# Designing a minibinder against ribosomal protein bL17

The target is large ribosomal subunit protein bL17 from Mycoplasma mycoides subsp. mycoides SC.

Target sequence: MSYIQKRGQNTAWRTALMRNLTTELIINESLEVTQTRAKELRRHFDHMITLAKRGDLHSRRQAASWLRDIDADKKETALQKLFNKLAKKYENRNGGYTSILKLDNRKGDNAPMVIIKLI

Starting binder sequence: SIEEEFEEILDKVYEEKFKEDYEDLKRAQMRLLQAIMDIAYNLYEKNGFSEEETDDRSDKLFEKLEKIKNQPFDSLEEYYKEMKKAAIEELKKQ

Here is the predicted structure of the unmutated complex.
Amino acid sequence: MSYIQKRGQNTAWRTALMRNLTTELIINESLEVTQTRAKELRRHFDHMITLAKRGDLHSRRQAASWLRDIDADKKETALQKLFNKLAKKYENRNGGYTSILKLDNRKGDNAPMVIIKLI
Amino acid sequence: SIEEEFEEILDKVYEEKFKEDYEDLKRAQMRLLQAIMDIAYNLYEKNGFSEEETDDRSDKLFEKLEKIKNQPFDSLEEYYKEMKKAAIEELKKQ
């Protein structure tokens, strides 16, 4: 039985956005996003931490295929930070790597906004 | 219209969140792209489009904006003007 994605081709922008947000969360350690995005982002970030804690070449390649190449000029990419710093930071923690704080709705469109932060 | 409401919301979000100093132009550009896509998505939902229609429209908007994001810009304001123009053009077309 094949797995049917929710319109697999129609999620291209969501995938691209989640890749961008995952990268940004690793680098900045906090983001303001909509509430809906924060829940999805948390799952992707948790997966990145799992890959980083495993630490093998396959896991690094898998994480590299997801993350964007940002801040190469600052000499530490999101991938490097994930595997070199965050993996050690969460070495003794199993899950719960982020907190989500509800903000006031965004005034222009009344969107429910949150801050997602690394713990 | 969606494009008129989009412009109003985006202008408010830009003034509130982005007009101040930023440490890294590329990161600010990424956050602005996120905001643009979030605003459009929420407006599609608010206007009663199905999830399938919302995703289709969002994919086309994102494709148009991707063509711009890799261009060099001297400032966030230049990037914002071009991204807003492109987004409004696509929303009108839809």
């Amino acid at each position: 039985m094949s797995y049917i994605q929710k319109r697999g081709q129609n999620t291209a922008w969501r995938t691209a956005l989640m890749r961008n947000l995952t990268t940004e969360l690793i680098i900045n350690e906090s983001l303001e996003v909509t509430q809906t995005r924060a829940k999805e982002l948390r799952r992707h970030f948790d997966h990145m931490i799992t890959l980083a804690k495993r630490g093998d070449l396959h896991s690094r390649r898998q994480a590299a295929s997801w993350l964007r190449d940002i801040d190469a000029d600052k000499k530490e990419t999101a991938l490097q930070k994930l595997f070199n710093k965050l993996a050690k930071k969460y070495e003794n923690r199993n899950g719960g790597y982020t907190s989500i704080l509800k903000l006031d709705n965004r005034k222009g469109d009344n969107a429910p906004m949150v801050i997602i932060k690394l713990i | 219209s969606i494009e008129e409401e989009f412009e109003e919301i985006l202008d408010k979000v830009y003034e509130e969140k982005f007009k101040e100093d930023y440490e890294d132009l590329k990161r600010a550009q990424m956050r602005l792209l996120q905001a643009i896509m979030d605003i459009a998505y929420n407006l599609y939902e608010k206007n009663g489009f199905s999830e399938e229609e919302t995703d289709d429209r969002s994919d086309k908007l994102f494709e148009k904006l991707e063509k711009i994001k890799n261009q060099p810009f001297d400032s966030l304001e230049e990037y914002y003007k071009e991204m807003k123009k492109a987004a409004i053009e696509e929303l009108k077309k839809q």

All complexes here are modelled, and their binding outcomes are predicted rather than measured.

1. The first design carries Asp38→His, Ile39→Arg and Asn42→Asp, and its predicted binding is weaker than that of the starting binder. Asp38, on the binder's second helix, originally forms a salt bridge with target Arg37, while the other two residues only graze the target. The variant cannot be placed reliably, so the lost charge pair is only a possible cause. The starting binder stays.

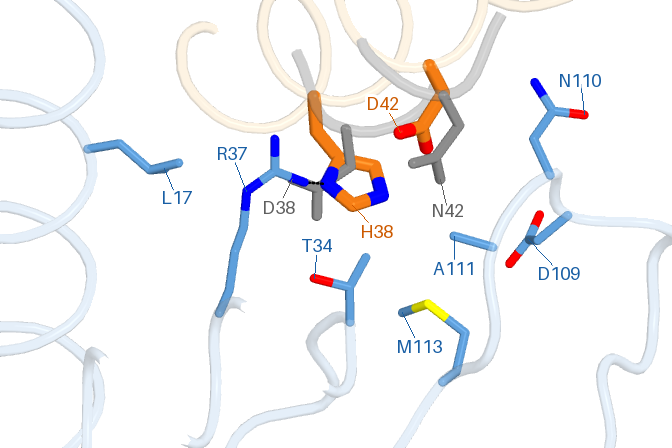
Asp38→His and Asn42→Asp near target Arg37 and Asp109, with old side chains gray, new ones orange and target residues blue. Only one of the repeated predictions is pictured each time, with dashes for its possible hydrogen bonds; the text follows the consensus of the predictions, so the two can differ.

2. With Lys17→Glu, computed affinity increases over the starting binder. This first-helix residue gives up a salt bridge with target Glu32 and, as the binder shifts, lies against target Arg106 and Lys107, hydrogen bonding to the latter's backbone. An acid plausibly suits this basic loop. This becomes the best design so far.

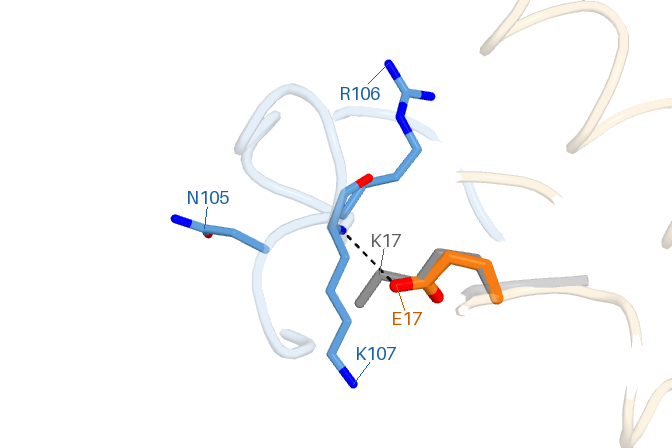
Lys17→Glu beside target Arg106 and Lys107, with the old binder laid onto the new pose.

3. Asp55→Thr and Ser58→Trp leave the modelled hold far looser than in the best design so far. On the binder's third helix, Asp55 had paired with target Arg14, and Ser58 had rested against target Trp13. No dependable pose emerges. Lost charge or added bulk could be responsible, and neither replacement is kept.

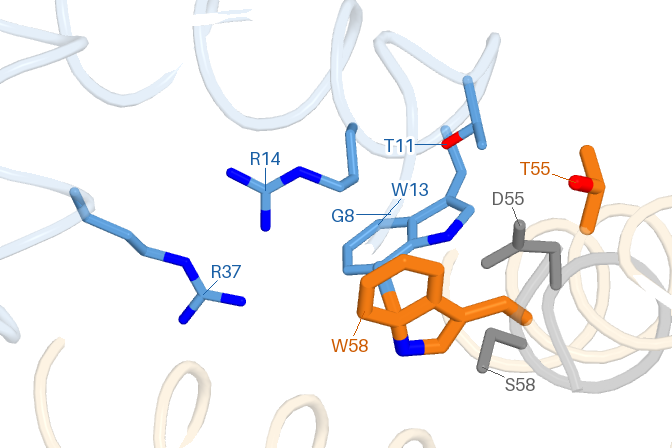
Asp55→Thr and Ser58→Trp near target Thr11, Trp13 and Arg14.

4. In this binder, Glu17→Ala, Ala35→Val and Ile39→Arg sharply reduce predicted binding. The pose shifts, and binder positions 17 and 35 lose their contacts with the target's basic loop. The new Arg39 sits against target Arg106, where repulsion may add to the cost. All three are dropped.

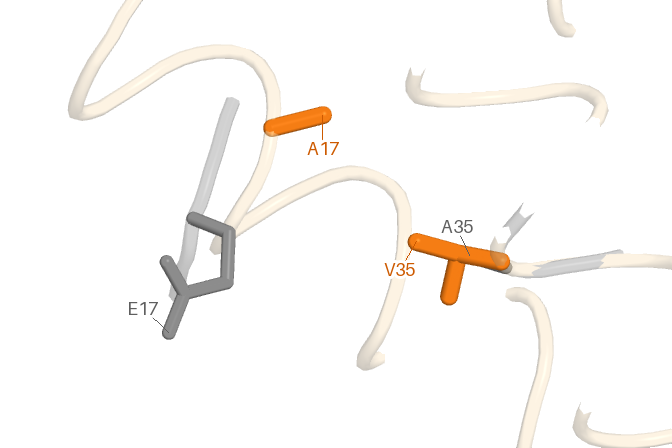
Glu17→Ala and Ala35→Val, with the old binder laid onto the new pose.

5. Asp38→Pro gives a predicted loss of affinity. The aspartate bridges target Arg37 and Arg106, whereas proline only brushes target Trp13 and Arg37. Losing both charge pairs is the likely cost, and proline may also strain the helix. Aspartate stays.

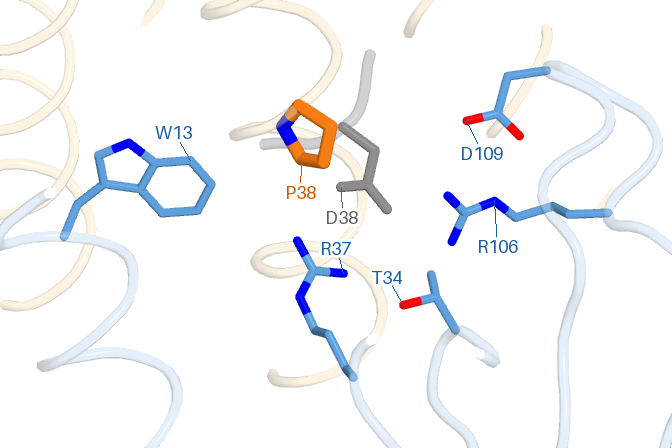
Asp38→Pro near target Trp13, Arg37 and Arg106.

6. The design with Gln34→Glu and Lys60→Glu is expected to gain affinity. At binder position 34, on the second helix, a hydrogen bond to target Arg37 becomes a salt bridge, while position 60 makes no lasting contact either way. The new charge pair is an appealing explanation, though it is not tested alone. Both replacements are carried forward.

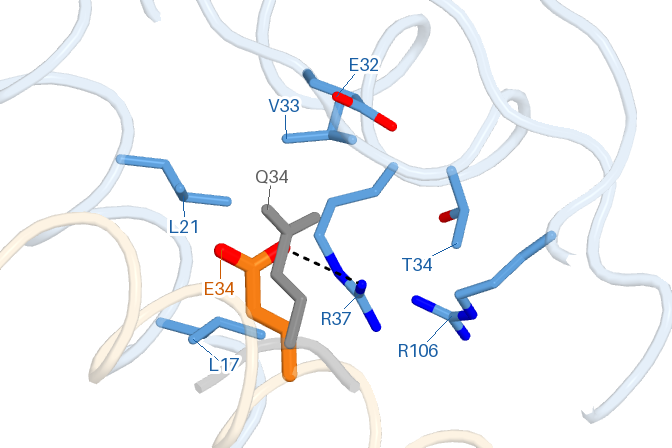
Gln34→Glu among target Leu17, Leu21 and Arg37.

7. For Val13→Lys, modelled binding is far weaker than that of the best design so far. The first-helix valine nestles against target Arg106, Gly108 and Asp109, and the variant has no trustworthy pose. A long, positive side chain probably fits poorly so near the target's arginine. Valine is retained.

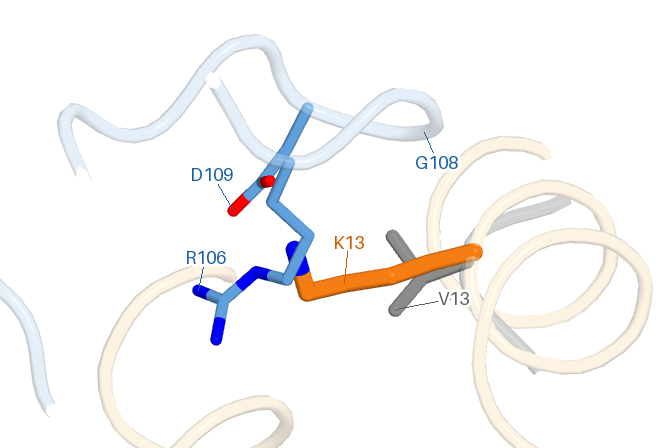
Val13→Lys by target Arg106, Gly108 and Asp109, with the variant laid onto the earlier pose.

8. With Asp38→Gly, computed affinity falls steeply. The salt bridges to target Arg37 and Arg106 vanish, and glycine offers no stable contact in return. Alongside the proline result, this suggests that the acid matters, although both substitutes can also weaken a helix. The design is set aside.

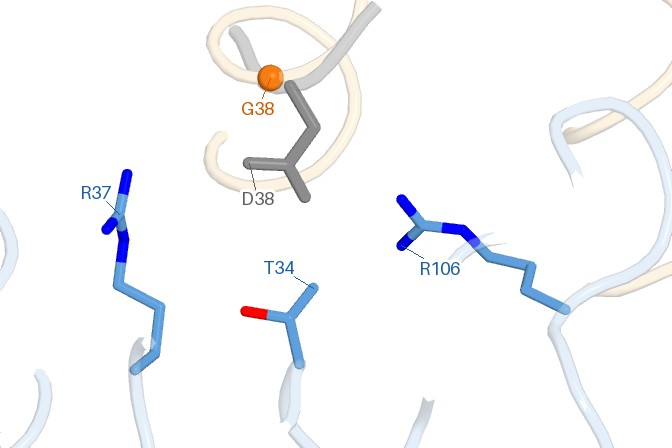
Asp38→Gly near target Thr34, Arg37 and Arg106.

9. Gln29→Ala and Phe73→Lys tighten the predicted hold on the target. Neither binder position, one in the second helix and one in a loop, has a steady target contact before or after, so their own contacts do not explain the gain. Elsewhere, binder Glu66 picks up a hydrogen bond to target Asn20 and a salt bridge with target Arg68. Both replacements are kept.

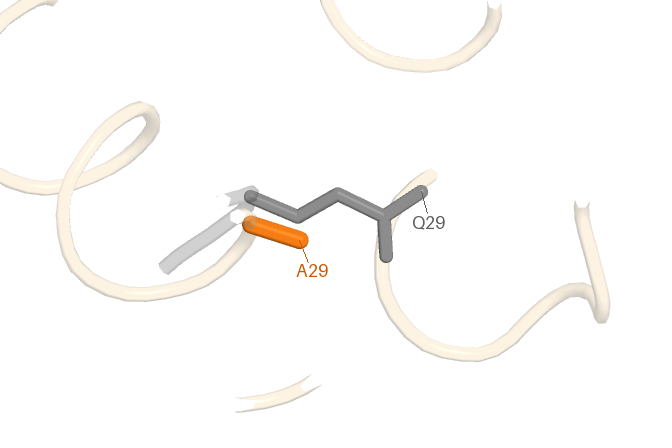
Gln29→Ala, with no target residue close enough to draw.

10. Asp55→Trp greatly reduces modelled binding. The aspartate touches target Thr11 and pairs with target Arg14, but tryptophan merely skims target Trp13. Farther away, binder Arg27 loses its salt bridge with target Glu24. The large neutral ring may both remove an attraction and disturb the binder's seating. It is not kept.

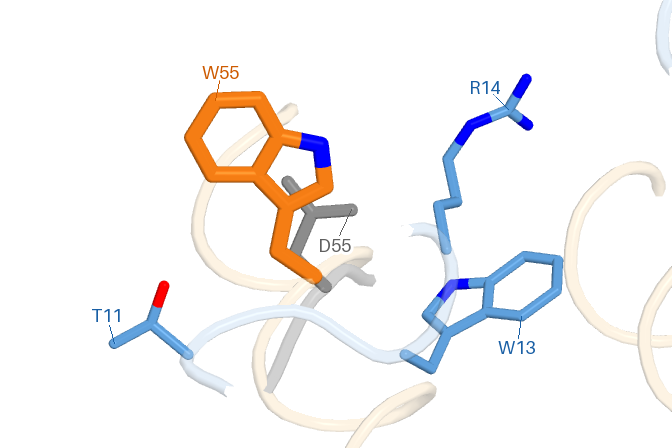
Asp55→Trp beside target Thr11, Trp13 and Arg14.

11. Val13→Gln with Arg27→Glu brings a predicted loss of affinity. The glutamine still meets target Arg106 and hydrogen bonds to the backbone of target Lys107. On the binder's second helix, Arg27 had paired with target Glu24, leaned on target Leu31 and bonded to the backbone of target Glu32, and glutamate keeps none of these interactions. Charge reversal beside an acidic patch may explain the loss, but both replacements are suspects and both are dropped.

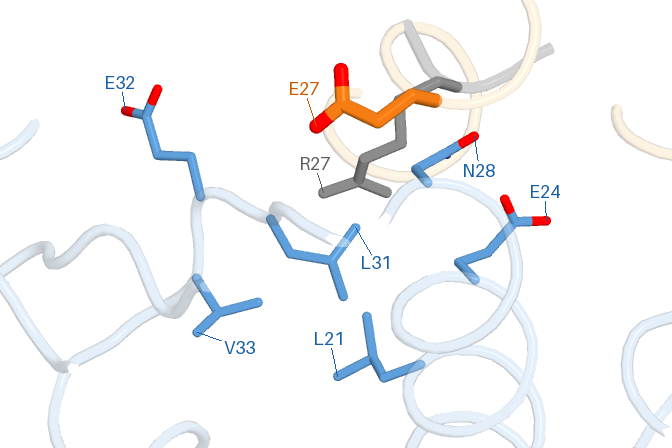
Arg27→Glu near target Glu24, Leu31 and Glu32.

12. The design with Asp59→Gly, Glu63→Tyr and Tyr80→Phe is expected to gain affinity. On the binder's third helix, position 59 largely lets go of target Trp13, while the new Tyr63 settles against it where glutamate had no lasting contact. Binder position 80, on the fourth helix, stays out of the interface. Aromatic packing may outweigh the lost contact, though the replacements are not separated. All three are carried forward.

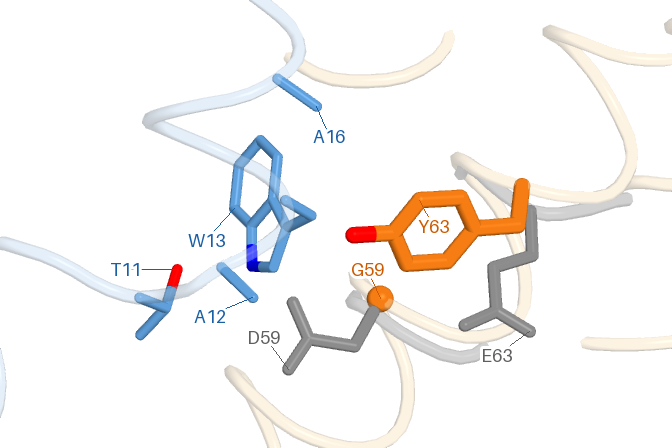
Asp59→Gly and Glu63→Tyr near target Ala12, Trp13 and Ala16.

13. For Arg27→Val with Ile39→Thr, predicted binding is much weaker than that of the best design so far. Valine cannot supply arginine's salt bridge to target Glu24 or its hydrogen bond to the target backbone, and threonine hardly reaches target Asp109, which isoleucine had touched. A second setback on replacing binder Arg27 suggests that its reach and charge matter. Neither replacement stays.

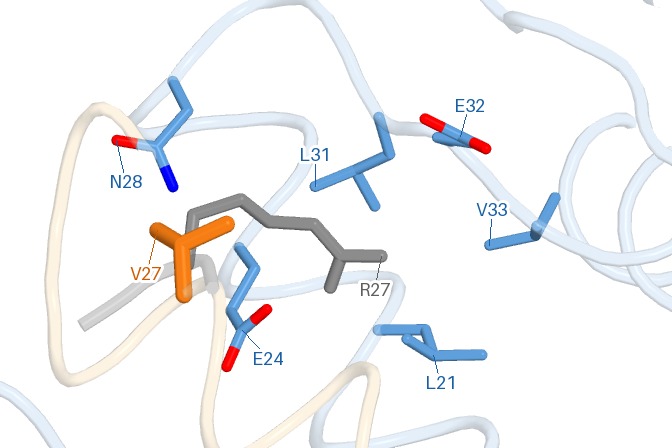
Arg27→Val near target Glu24, Asn28 and Glu32.

14. With Lys12→Leu and Glu34→Asn, computed affinity drops markedly. The first-helix leucine keeps contact with target Gly108 and adds target Lys107. Asparagine, shorter than glutamate and neutral, loses the salt bridge to target Arg37 and most contact with target Leu21, making it the likelier cause. Both are discarded.

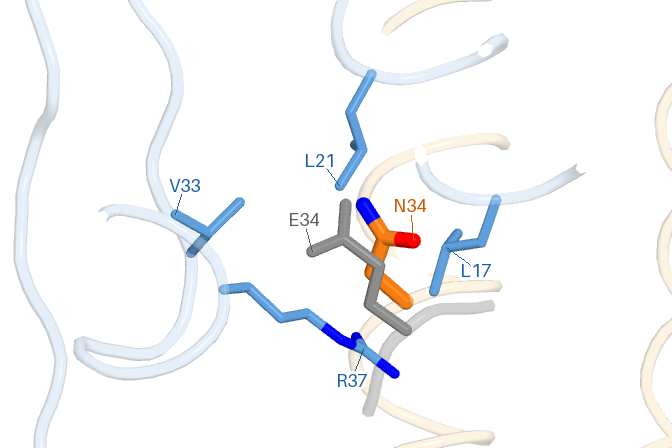
Glu34→Asn among target Leu17, Leu21, Val33 and Arg37.

15. Glu34→Gln, Asp38→Leu and Phe62→Asn leave the modelled hold far looser. They remove both acids that pair with target Arg37, along with a third-helix ring that covers target Trp13, Ala16 and Leu17. The variant's placement is uncertain, and the loss cannot be divided among the three. None is retained.

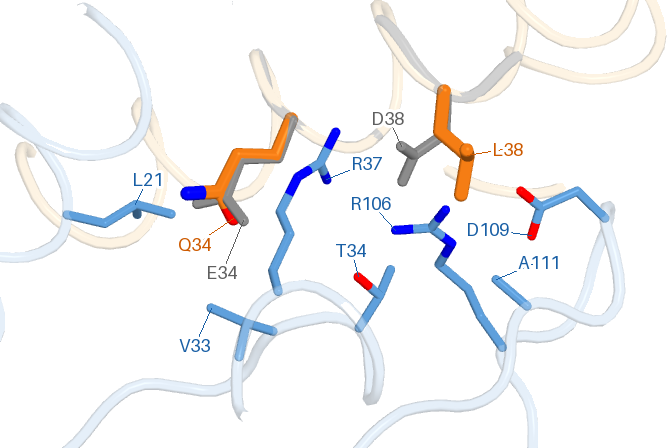
Glu34→Gln and Asp38→Leu near target Arg37 and Arg106, with the variant laid onto the earlier pose.

16. In this binder, Arg31→Gly, Ala35→Gly and Tyr41→Arg reduce predicted binding. The first two positions scarcely meet the target, but binder Tyr41 lies against target Trp13 and Arg14 and hydrogen bonds to the latter. Arginine loses these contacts, perhaps through charge repulsion, and two glycines may loosen the second helix. The best design so far is unchanged.

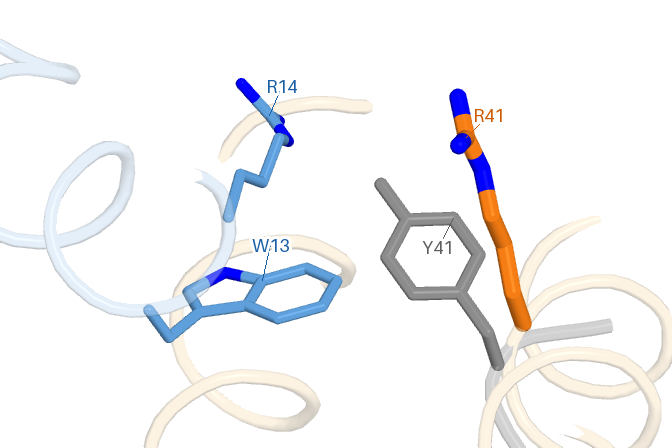
Tyr41→Arg beside target Trp13 and Arg14.

17. Glu16→Gln with Phe62→Ile gives a large predicted loss of affinity. The glutamine keeps contact with target Lys107 and adds a hydrogen bond to the backbone of target Gly108, while isoleucine touches the same target residues as phenylalanine. These contacts do not explain the result, although lost charge or poorer hydrophobic coverage could. Both replacements are dropped.

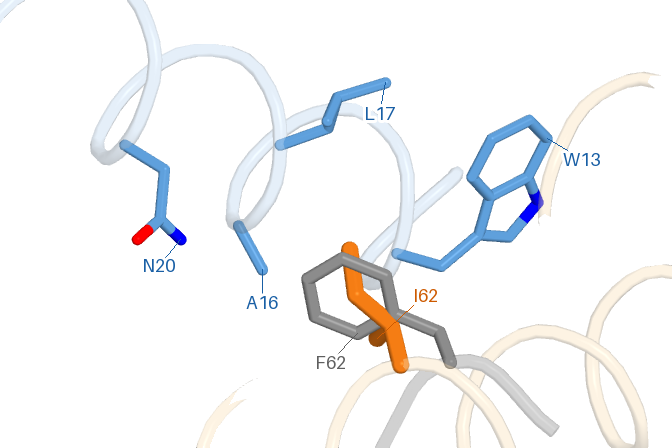
Phe62→Ile against target Trp13, Ala16 and Leu17.

18. The design with Glu17→Lys and Glu34→Met is expected to lose much affinity. Lysine returns to target Glu32 and leaves the basic loop. Methionine keeps contact with target Leu21 but cannot form the salt bridge with target Arg37. The result fits the earlier gains with acids at these binder positions, and both glutamates stay.

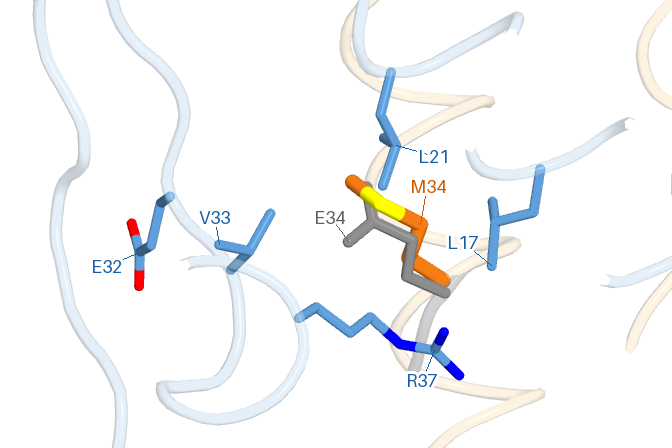
Glu34→Met among target Leu21, Val33 and Arg37.

The best design overall is design 12, which is predicted to bind far better than the starting binder, with a confidently modelled interface. It carries Lys17→Glu, Gln29→Ala, Gln34→Glu, Asp59→Gly, Lys60→Glu, Glu63→Tyr, Phe73→Lys and Tyr80→Phe.

Final binder sequence: SIEEEFEEILDKVYEEEFKEDYEDLKRAAMRLLEAIMDIAYNLYEKNGFSEEETDDRSGELFYKLEKIKNQPKDSLEEYFKEMKKAAIEELKKQ

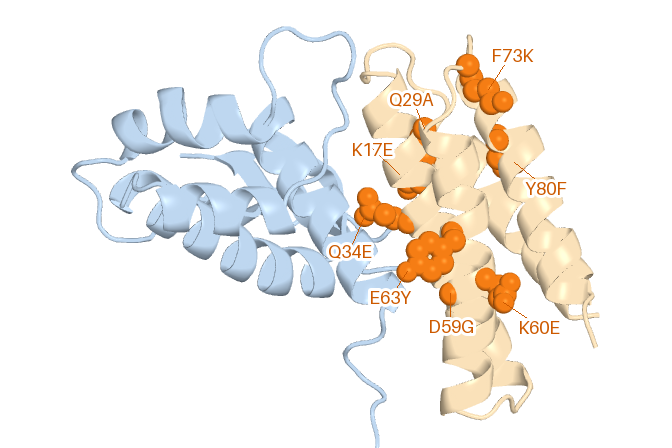
The whole final complex, with the target pale blue, the binder pale orange and side chains that differ from the start as orange spheres.

The predictions favor a binder that meets the target's basic residues with acids: Glu34 for target Arg37, Asp38 for target Arg37 and Arg106, and Glu17 along the target loop holding Arg106 and Lys107. They also favor a compact, nonpolar Val13 against that loop and a long, positive Arg27 reaching target Glu24. Around target Trp13, the preferred binder offers aromatic rings at positions 41, 62 and 63, with the small, polar Asp55 and Ser58 nearby.

The evidence is most direct at binder positions 13, 17, 38 and 55, each of which is replaced alone, while the other preferences are inferred from combined replacements. The predictions argue against lysine at 13 or 17, neutral side chains at 34 or 38, giving up Arg27, tryptophan at 55 or 58, and removing the rings that surround target Trp13.